Substitutions in a minibinder against the UPF0102 protein DK306_001561

The surface covered by the binder lay along a helix of DK306_001561, a UPF0102 protein from a Chloroflexota bacterium, and extended onto the neighboring loops and strands. The binder was a 73-residue miniprotein with three helices. Every structure and outcome described here was predicted by computation, and none was measured experimentally.

Target sequence: MSDPRQGLGRAGETVAAQYLQDAGYTVLERNRRSEGGEIDIVARDTSGAIVFVEVRTRRGPGGAVSALESVDAAKQERLLSGAAAYLADHVDPSGADLPARIDVIAVATNRRGGLAVARHVRNAVEA

Starting binder sequence: EESNSIFEVLLQFLLGKGFSEKFLKKLLKRFEKKEERLLRDAKGNPEAIEKVQRYYKRLYKVLKEALRRRRKQ

Backbone model:
């Protein structure tokens, strides 16, 4: 039997990926794992920036606020490590001047119980 | 202000906190393997070779400094 909370997170990532595509981003990878950490979504925005996205999915009326709270120091470190590993593998000198950042997308239930992007926080994690 | 370059992001990550010496050594090997491949692809093109070498020389300088900081702890 699948754990409902695992299904919620997967659904939240799908909603976030669609939101990014609708905003003109190109989704490059989902659920990337590396030695340093895991990245929920790797995307490229309309300016060519590589964007590493942490998706936070929460239920309930306070879910959007809870989804935006605390990317704690340990999680920030794993995100930074995963991003560094990705960049080491996929970026060469011709692309080194392009921007990169880490964003958080908060996905929460709306009043009807469906999932929607509640907030997209750019540059949510800084080194 | 809006976004740092990939190179600047890598520099910030490498000199920042939280990376173990073991992880930094693995990252160095990844850079070396990538550089080797790019130099092979650039064979016969001196300008491309110089670009690749200059890029990785800057990365190695920072990475080696990060390793030195970890070894002192």

Each round altered the parent sequence, meaning the best design up to that point, and was judged against it. The starting binder, which served as the first parent, could not be placed on the target with confidence.

Round 1. With phenylalanine 31 to tyrosine introduced in the binder's second helix, predicted affinity fell. Neither version had a reliable binding mode, so the cost of the added hydroxyl could not be traced to a contact.

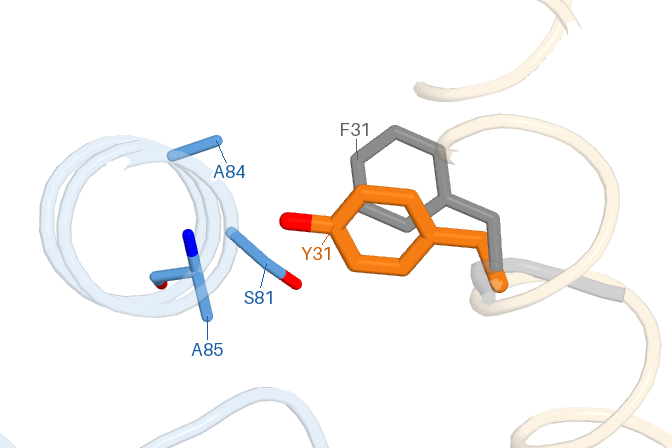
Phenylalanine 31 to tyrosine, with the old binder laid onto the new pose, the old side chain in gray, the new one in orange, and target Ser81, Ala84 and Ala85 in blue. Only one of the repeated predictions is pictured each time, with dashes for its possible hydrogen bonds; some don't hold up in repeat predictions, and the text doesn't count them.

Round 2. When introduced into the second helix, lysine 26 to arginine had little effect on predicted binding. The substitution preserved the positive charge, left the binder's placement uncertain and was not retained.

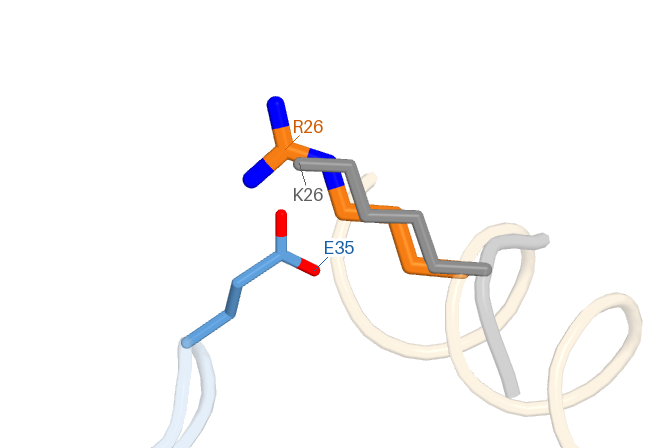
Lysine 26 to arginine, shown with target Glu35.

Round 3. For leucine 10 to isoleucine, in the first helix, the prediction was weaker binding. Beta-branched residues generally suit helices less well than leucine, which may have mattered, but there was no dependable interface to inspect.

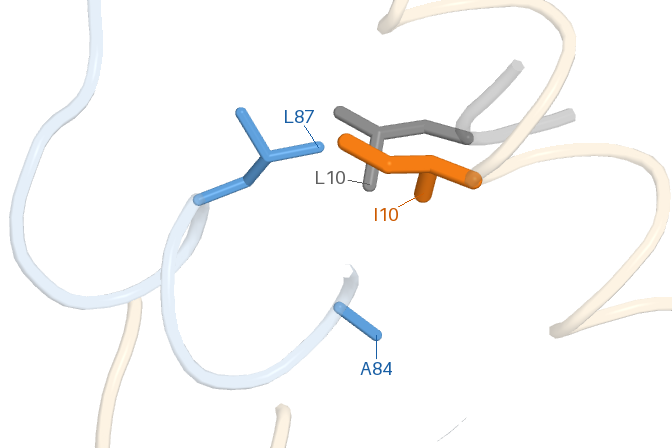
Leucine 10 to isoleucine, shown with target Ala84 and Leu87.

Round 4. Following phenylalanine 7 to tyrosine in the first helix and tyrosine 55 to tryptophan in the third, predicted binding was reduced. Both enlarged an aromatic side chain, but the complex remained ill defined and their effects could not be separated.

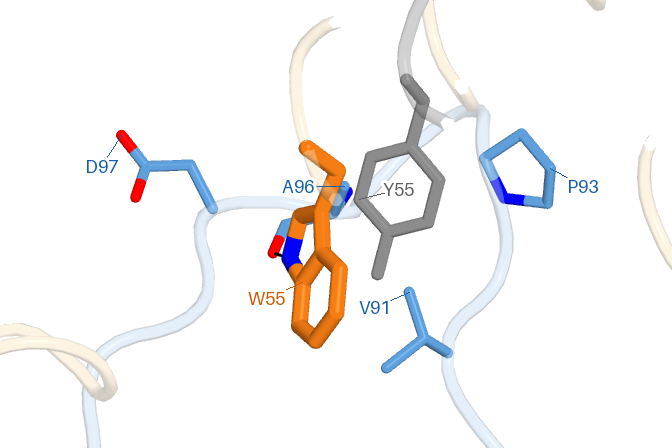
Tyrosine 55 to tryptophan, shown with target Val91, Pro93, Ala96 and Asp97.

Round 5. With serine 3 to asparagine and phenylalanine 19 to tyrosine introduced at loop positions, computed affinity fell. No trustworthy contacts were available to show whether the larger polar residue or the hydroxylated ring was responsible.

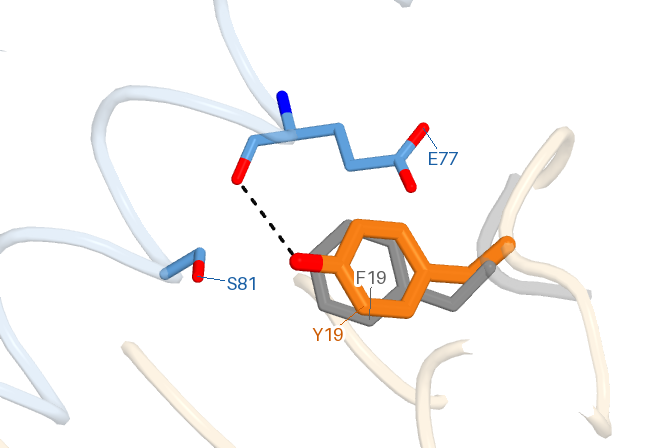
Phenylalanine 19 to tyrosine, with the old binder laid onto the new pose and target Glu77 and Ser81 drawn.

Round 6. When introduced together, isoleucine 6 to tyrosine in the first helix and leucine 38 to phenylalanine in the second impaired predicted binding. Exchanging these aliphatic groups for rings did not settle the binder's position, and the starting design remained the parent sequence.

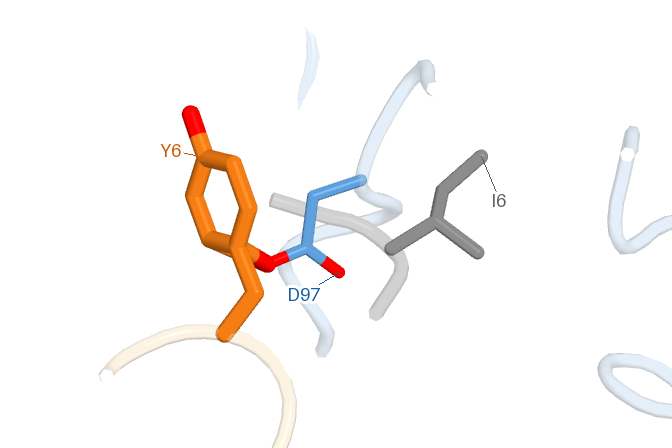
Isoleucine 6 to tyrosine, with the old binder laid onto the new pose and target Asp97 drawn.

Round 7. For valine 9 to phenylalanine, in the first helix, the prediction was much stronger binding. The previously unplaced binder now adopted a well-defined position, with Phe9 against target Leu80, Ala83 and Leu87. The large nonpolar ring probably reached a hydrophobic patch that valine was too short to fill, thereby anchoring the helix. This variant became the parent sequence.

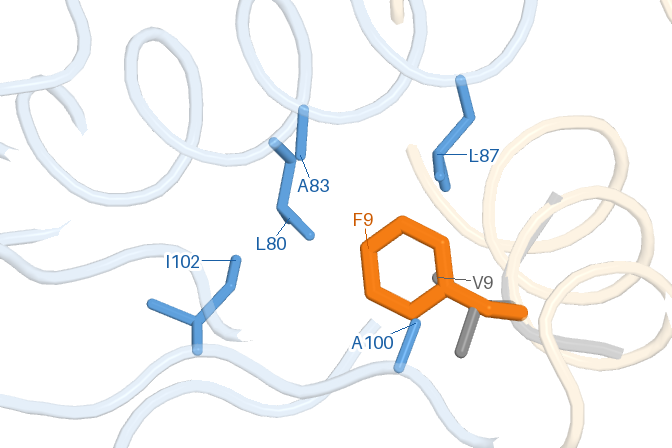
Valine 9 to phenylalanine, shown with target Leu80, Ala83, Leu87, Ala100 and Ile102.

Round 8. Following asparagine 4 to leucine in the N-terminal loop, predicted binding was enhanced. Both residues formed the same main-chain hydrogen bond with target Ala100, while elsewhere binder Phe23 gained a contact with target Gly36. The unchanged local bond did not explain the improvement. Leu4 was carried forward with Phe9.

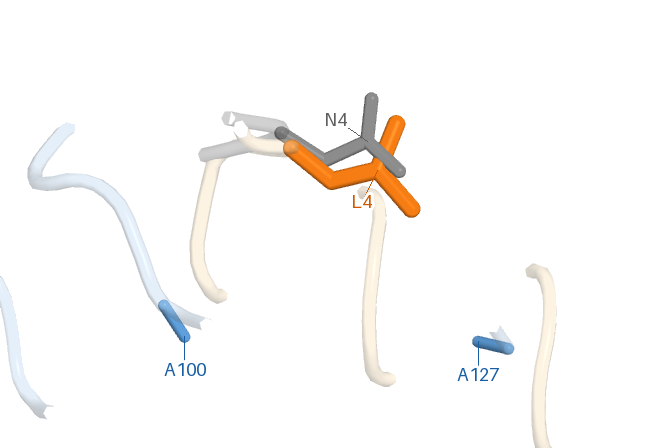
Asparagine 4 to leucine, shown with target Ala100 and Ala127.

Round 9. With phenylalanine 31 to leucine introduced in the second helix, predicted affinity fell sharply. Phe31 had rested on target Ala88, whereas the leucine variant could no longer be positioned reliably. A broad, flat ring may have covered the small alanine in a way that leucine could not.

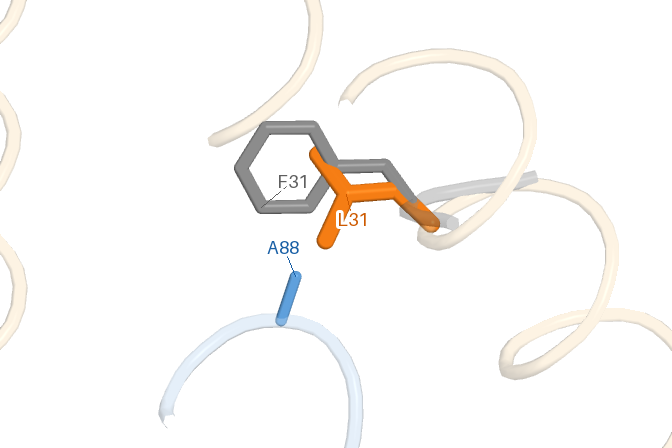
Phenylalanine 31 to leucine, shown with target Ala88.

Round 10. When introduced into the second helix, arginine 30 to glutamate severely impaired modelled binding. Although close to the like charge of target Arg32, the binder's arginine had lain across target Ala85, Ala88 and Asp89 and formed a salt bridge with the aspartate. With glutamate the binding mode became uncertain, plausibly because attraction to Asp89 had turned into repulsion.

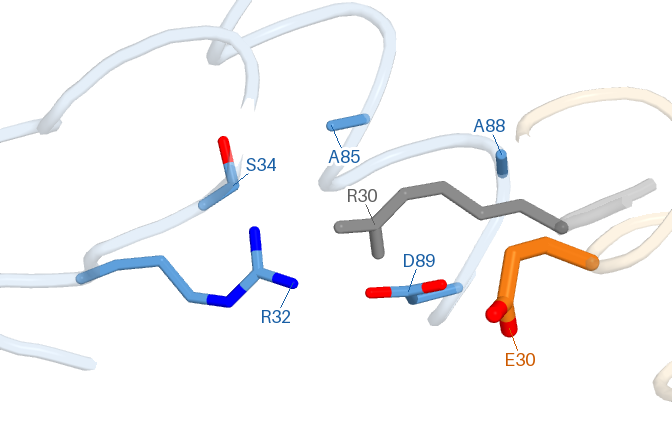
Arginine 30 to glutamate, shown with target Arg32, Ser34, Ala85, Ala88 and Asp89.

Round 11. For phenylalanine 31 to isoleucine in the second helix, with tyrosine 56 to phenylalanine in the third, the prediction was much weaker binding. In the parent sequence, Phe31 had covered target Ala88 and Tyr56 had only grazed target Val91; the variant gave no reliable complex. Round 9 made the loss of Phe31 the likelier cause, although a contribution from position 56 could not be excluded.

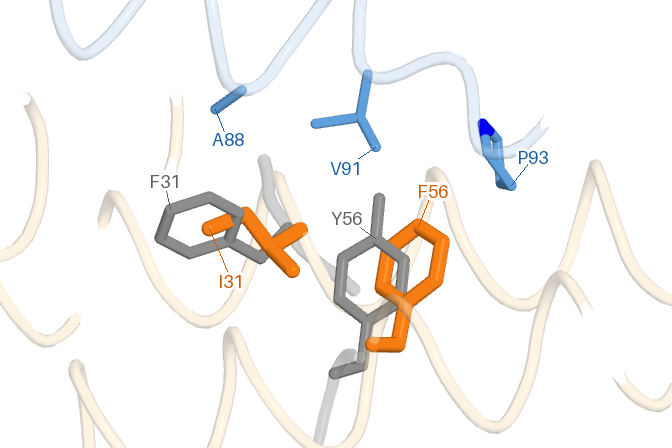
Phenylalanine 31 to isoleucine and tyrosine 56 to phenylalanine, shown with target Ala88, Val91 and Pro93.

Round 12. Following phenylalanine 23 to histidine in the second helix and valine 52 to asparagine in the third, predicted binding was essentially unaltered. Phe23 had contacted target Gly36 and Ser81, while histidine merely brushed Ser81. Conversely, Asn52 sat more fully against target Pro93 than valine had. The changes may have offset each other or both been minor, and neither was kept.

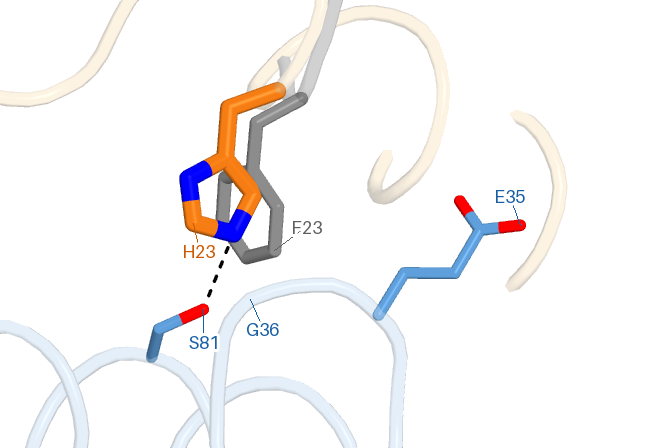
Phenylalanine 23 to histidine, shown with target Glu35, Gly36 and Ser81.

Round 13. With serine 5 to isoleucine introduced in the N-terminal loop, computed affinity fell steeply. Serine had touched target Asp97, and isoleucine also reached Leu98 and Pro99. Binder Phe13 gained contacts with target Glu126 and Ala127, as did binder Phe19 with target Ser81. However, the main-chain hydrogen bonds from binder Leu4 to target Ala100 and from binder Ile6 to target Ala96 were lost, along with the contact between Ile6 and target Val91. The bulkier residue apparently disturbed a backbone pairing that was worth more than the added packing.

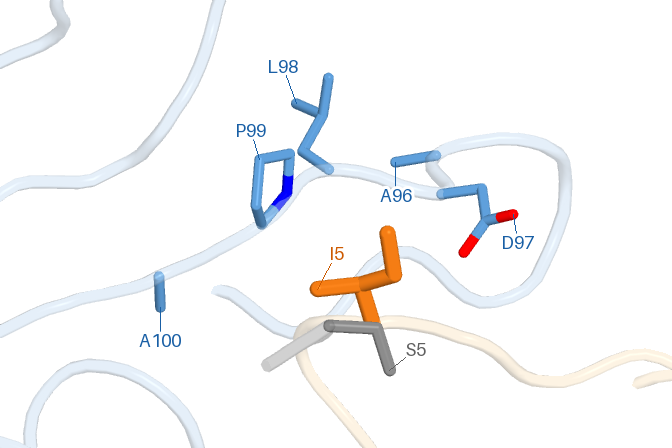
Serine 5 to isoleucine, shown with target Ala96, Asp97, Leu98, Pro99 and Ala100.

Round 14. When introduced into the second helix, arginine 37 to phenylalanine had no clear effect on predicted binding. Arginine had made only glancing contact with target Asp89, phenylalanine found no lasting partner, and binder Phe9 lost touch with target Leu80. Unlike Arg30, this arginine appeared peripheral. The parent sequence was unchanged.

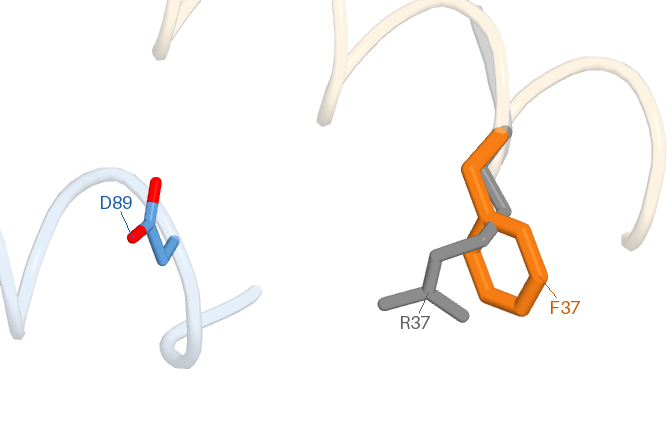
Arginine 37 to phenylalanine, shown with target Asp89.

Round 15. For leucine 4 to alanine in the N-terminal loop, with phenylalanine 9 to leucine in the first helix, the prediction was a large loss of affinity. Leu4 had bonded through its backbone to target Ala100, and Phe9 had nestled among target Leu80, Ala83, Leu87, Ala100, Ile102 and Ala127. With both side chains reduced, the binder had no well-defined position. This agreed with an anchoring role for the ring, though the substitutions were not tested separately.

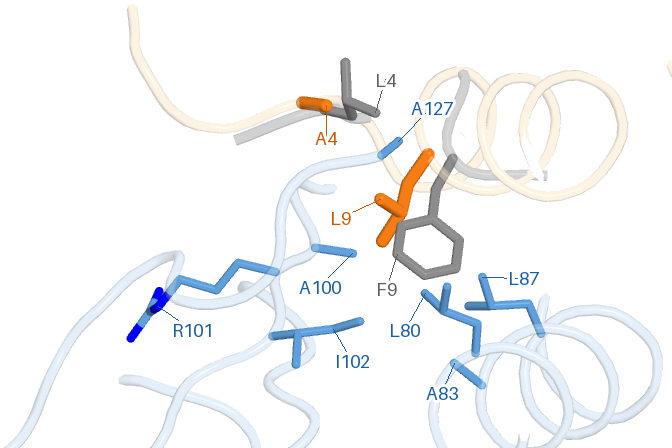
Leucine 4 to alanine and phenylalanine 9 to leucine, shown with target Leu80, Ala83, Leu87, Ala100, Arg101, Ile102 and Ala127.

Round 16. Following valine 52 to isoleucine in the third helix, modelled binding was about the same. Both residues only skimmed target Pro93, suggesting that an extra carbon offered little at this edge of the interface. Valine was retained.

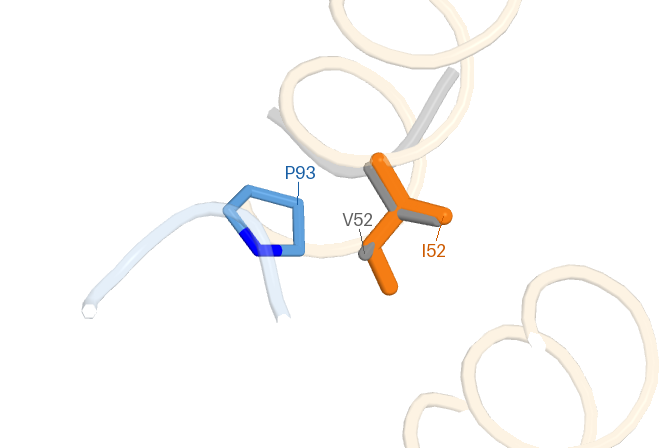
Valine 52 to isoleucine, shown with target Pro93.

Round 17. With glutamate 1 to lysine introduced at the N-terminus, predicted affinity held steady. Glutamate had made no persistent contact, whereas lysine lay against target Glu126 and formed a salt bridge with it; binder Phe23 meanwhile parted from target Gly36. An ion pair at a chain end competes with water and restricts a mobile residue, which may explain the lack of benefit. The substitution was not kept.

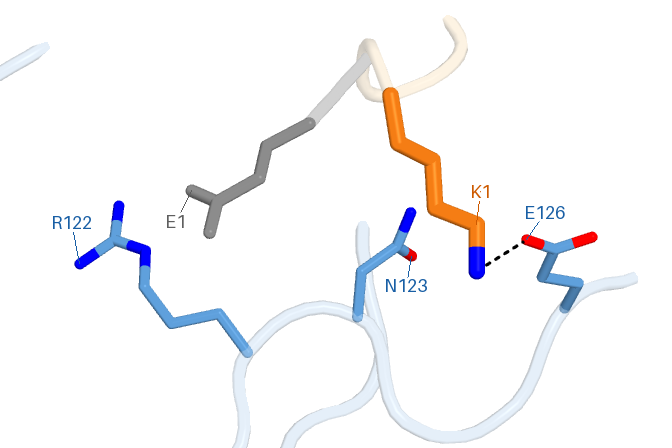
Glutamate 1 to lysine, shown with target Arg122, Asn123 and Glu126.

Round 18. When introduced into the first helix, phenylalanine 13 to tryptophan impaired predicted binding. The side chain still met target Leu80 but exchanged Ser81 and Ala84 for Ile102 and Ala127. Binder Phe7, Phe9 and Phe23 lost contacts with target Ala96, Ala127 and Gly36, respectively. The indole was probably too large to share this patch with Phe9 without disturbing the surrounding fit.

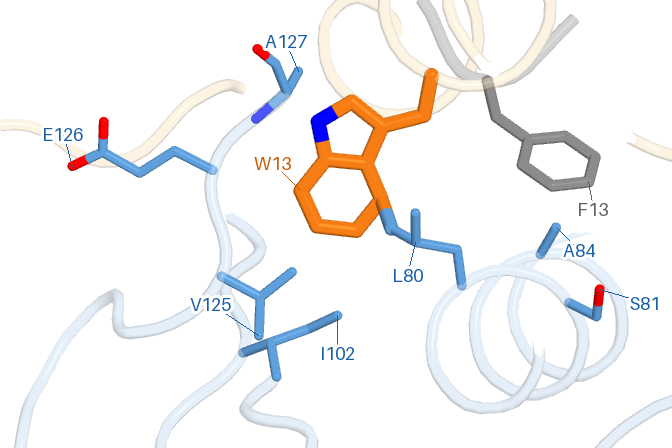
Phenylalanine 13 to tryptophan, shown with target Leu80, Ser81, Ala84, Ile102, Val125, Glu126 and Ala127.

Round 19. For phenylalanine 13 to leucine in the first helix, with lysine 17 to threonine in the following loop, the prediction was stronger binding. Leu13 kept the contacts with target Leu80 and Ala84 and traded Ser81 for Ala83 and Ala127. Thr17 met target Leu80, where lysine had lacked a stable partner. Binder Phe9 gained target Phe52 while leaving Leu80 and Ala83, binder Phe19 settled on target Ser81 and Ala84, and binder Phe7 ceased to pack against target Ala96. The smaller side chains may have allowed a closer fit, although neither could be credited alone. Both were carried forward.

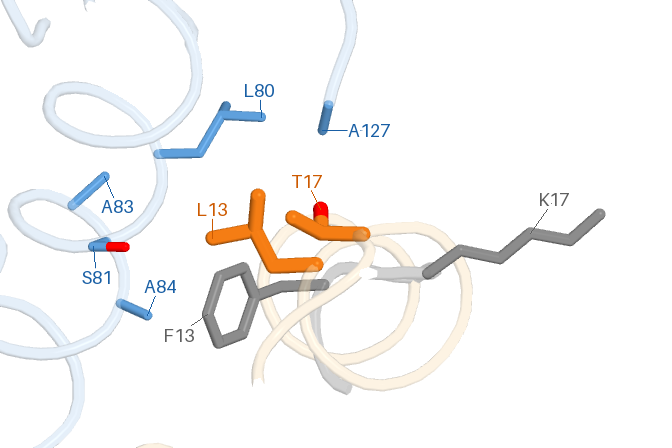
Phenylalanine 13 to leucine and lysine 17 to threonine, shown with target Leu80, Ser81, Ala83, Ala84 and Ala127.

The best design overall thus combined asparagine 4 to leucine, valine 9 to phenylalanine, phenylalanine 13 to leucine and lysine 17 to threonine. It was predicted to bind far better than the starting design, through a confidently modelled interface.

Final binder sequence: EESLSIFEFLLQLLLGTGFSEKFLKKLLKRFEKKEERLLRDAKGNPEAIEKVQRYYKRLYKVLKEALRRRRKQ

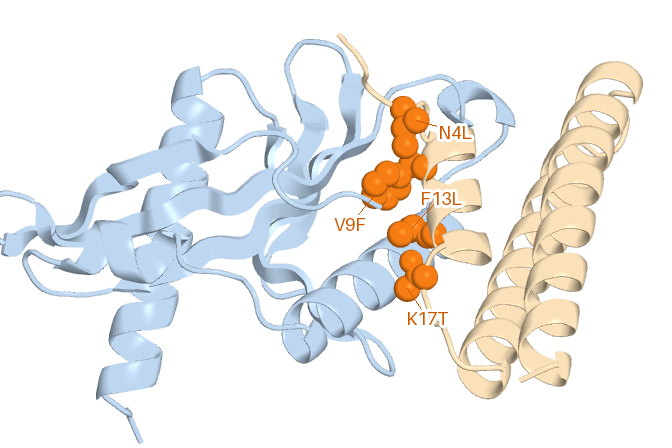
The final complex, with the target in pale blue, the binder in pale orange and the side chains that differ from the start as orange spheres.

Taken together, the predictions favored a binder that presented well-sized nonpolar side chains to the target's hydrophobic patch. Phenylalanine at position 9 was central, lying among target Phe52, Leu87, Ala100, Ile102 and Ala127, while binder Ile6 and Leu10 also covered Leu87. Beside it, the pair of Leu13 and Thr17 was preferred over target Leu80. At the N-terminus, the favored residues were leucine at position 4 and the small serine at position 5, with the main chain of binder residues 4, 6 and 7 hydrogen-bonded along the target stretch from Ala96 to Ala100. On the second helix, the predictions favored phenylalanine at position 31 over target Ala88 and a positively charged arginine at position 30 opposite target Asp89.

The changes to avoid, on the same predictions, were a smaller aliphatic residue at binder position 9, tryptophan at 13, branched bulk at 5, a negative charge at 30, and tyrosine or an aliphatic residue at 31. The substitutions tried at positions 1, 23, 26, 37 and 52 made little difference. Additional contacts did not in themselves raise predicted affinity, least of all when they came at the expense of the backbone pairing.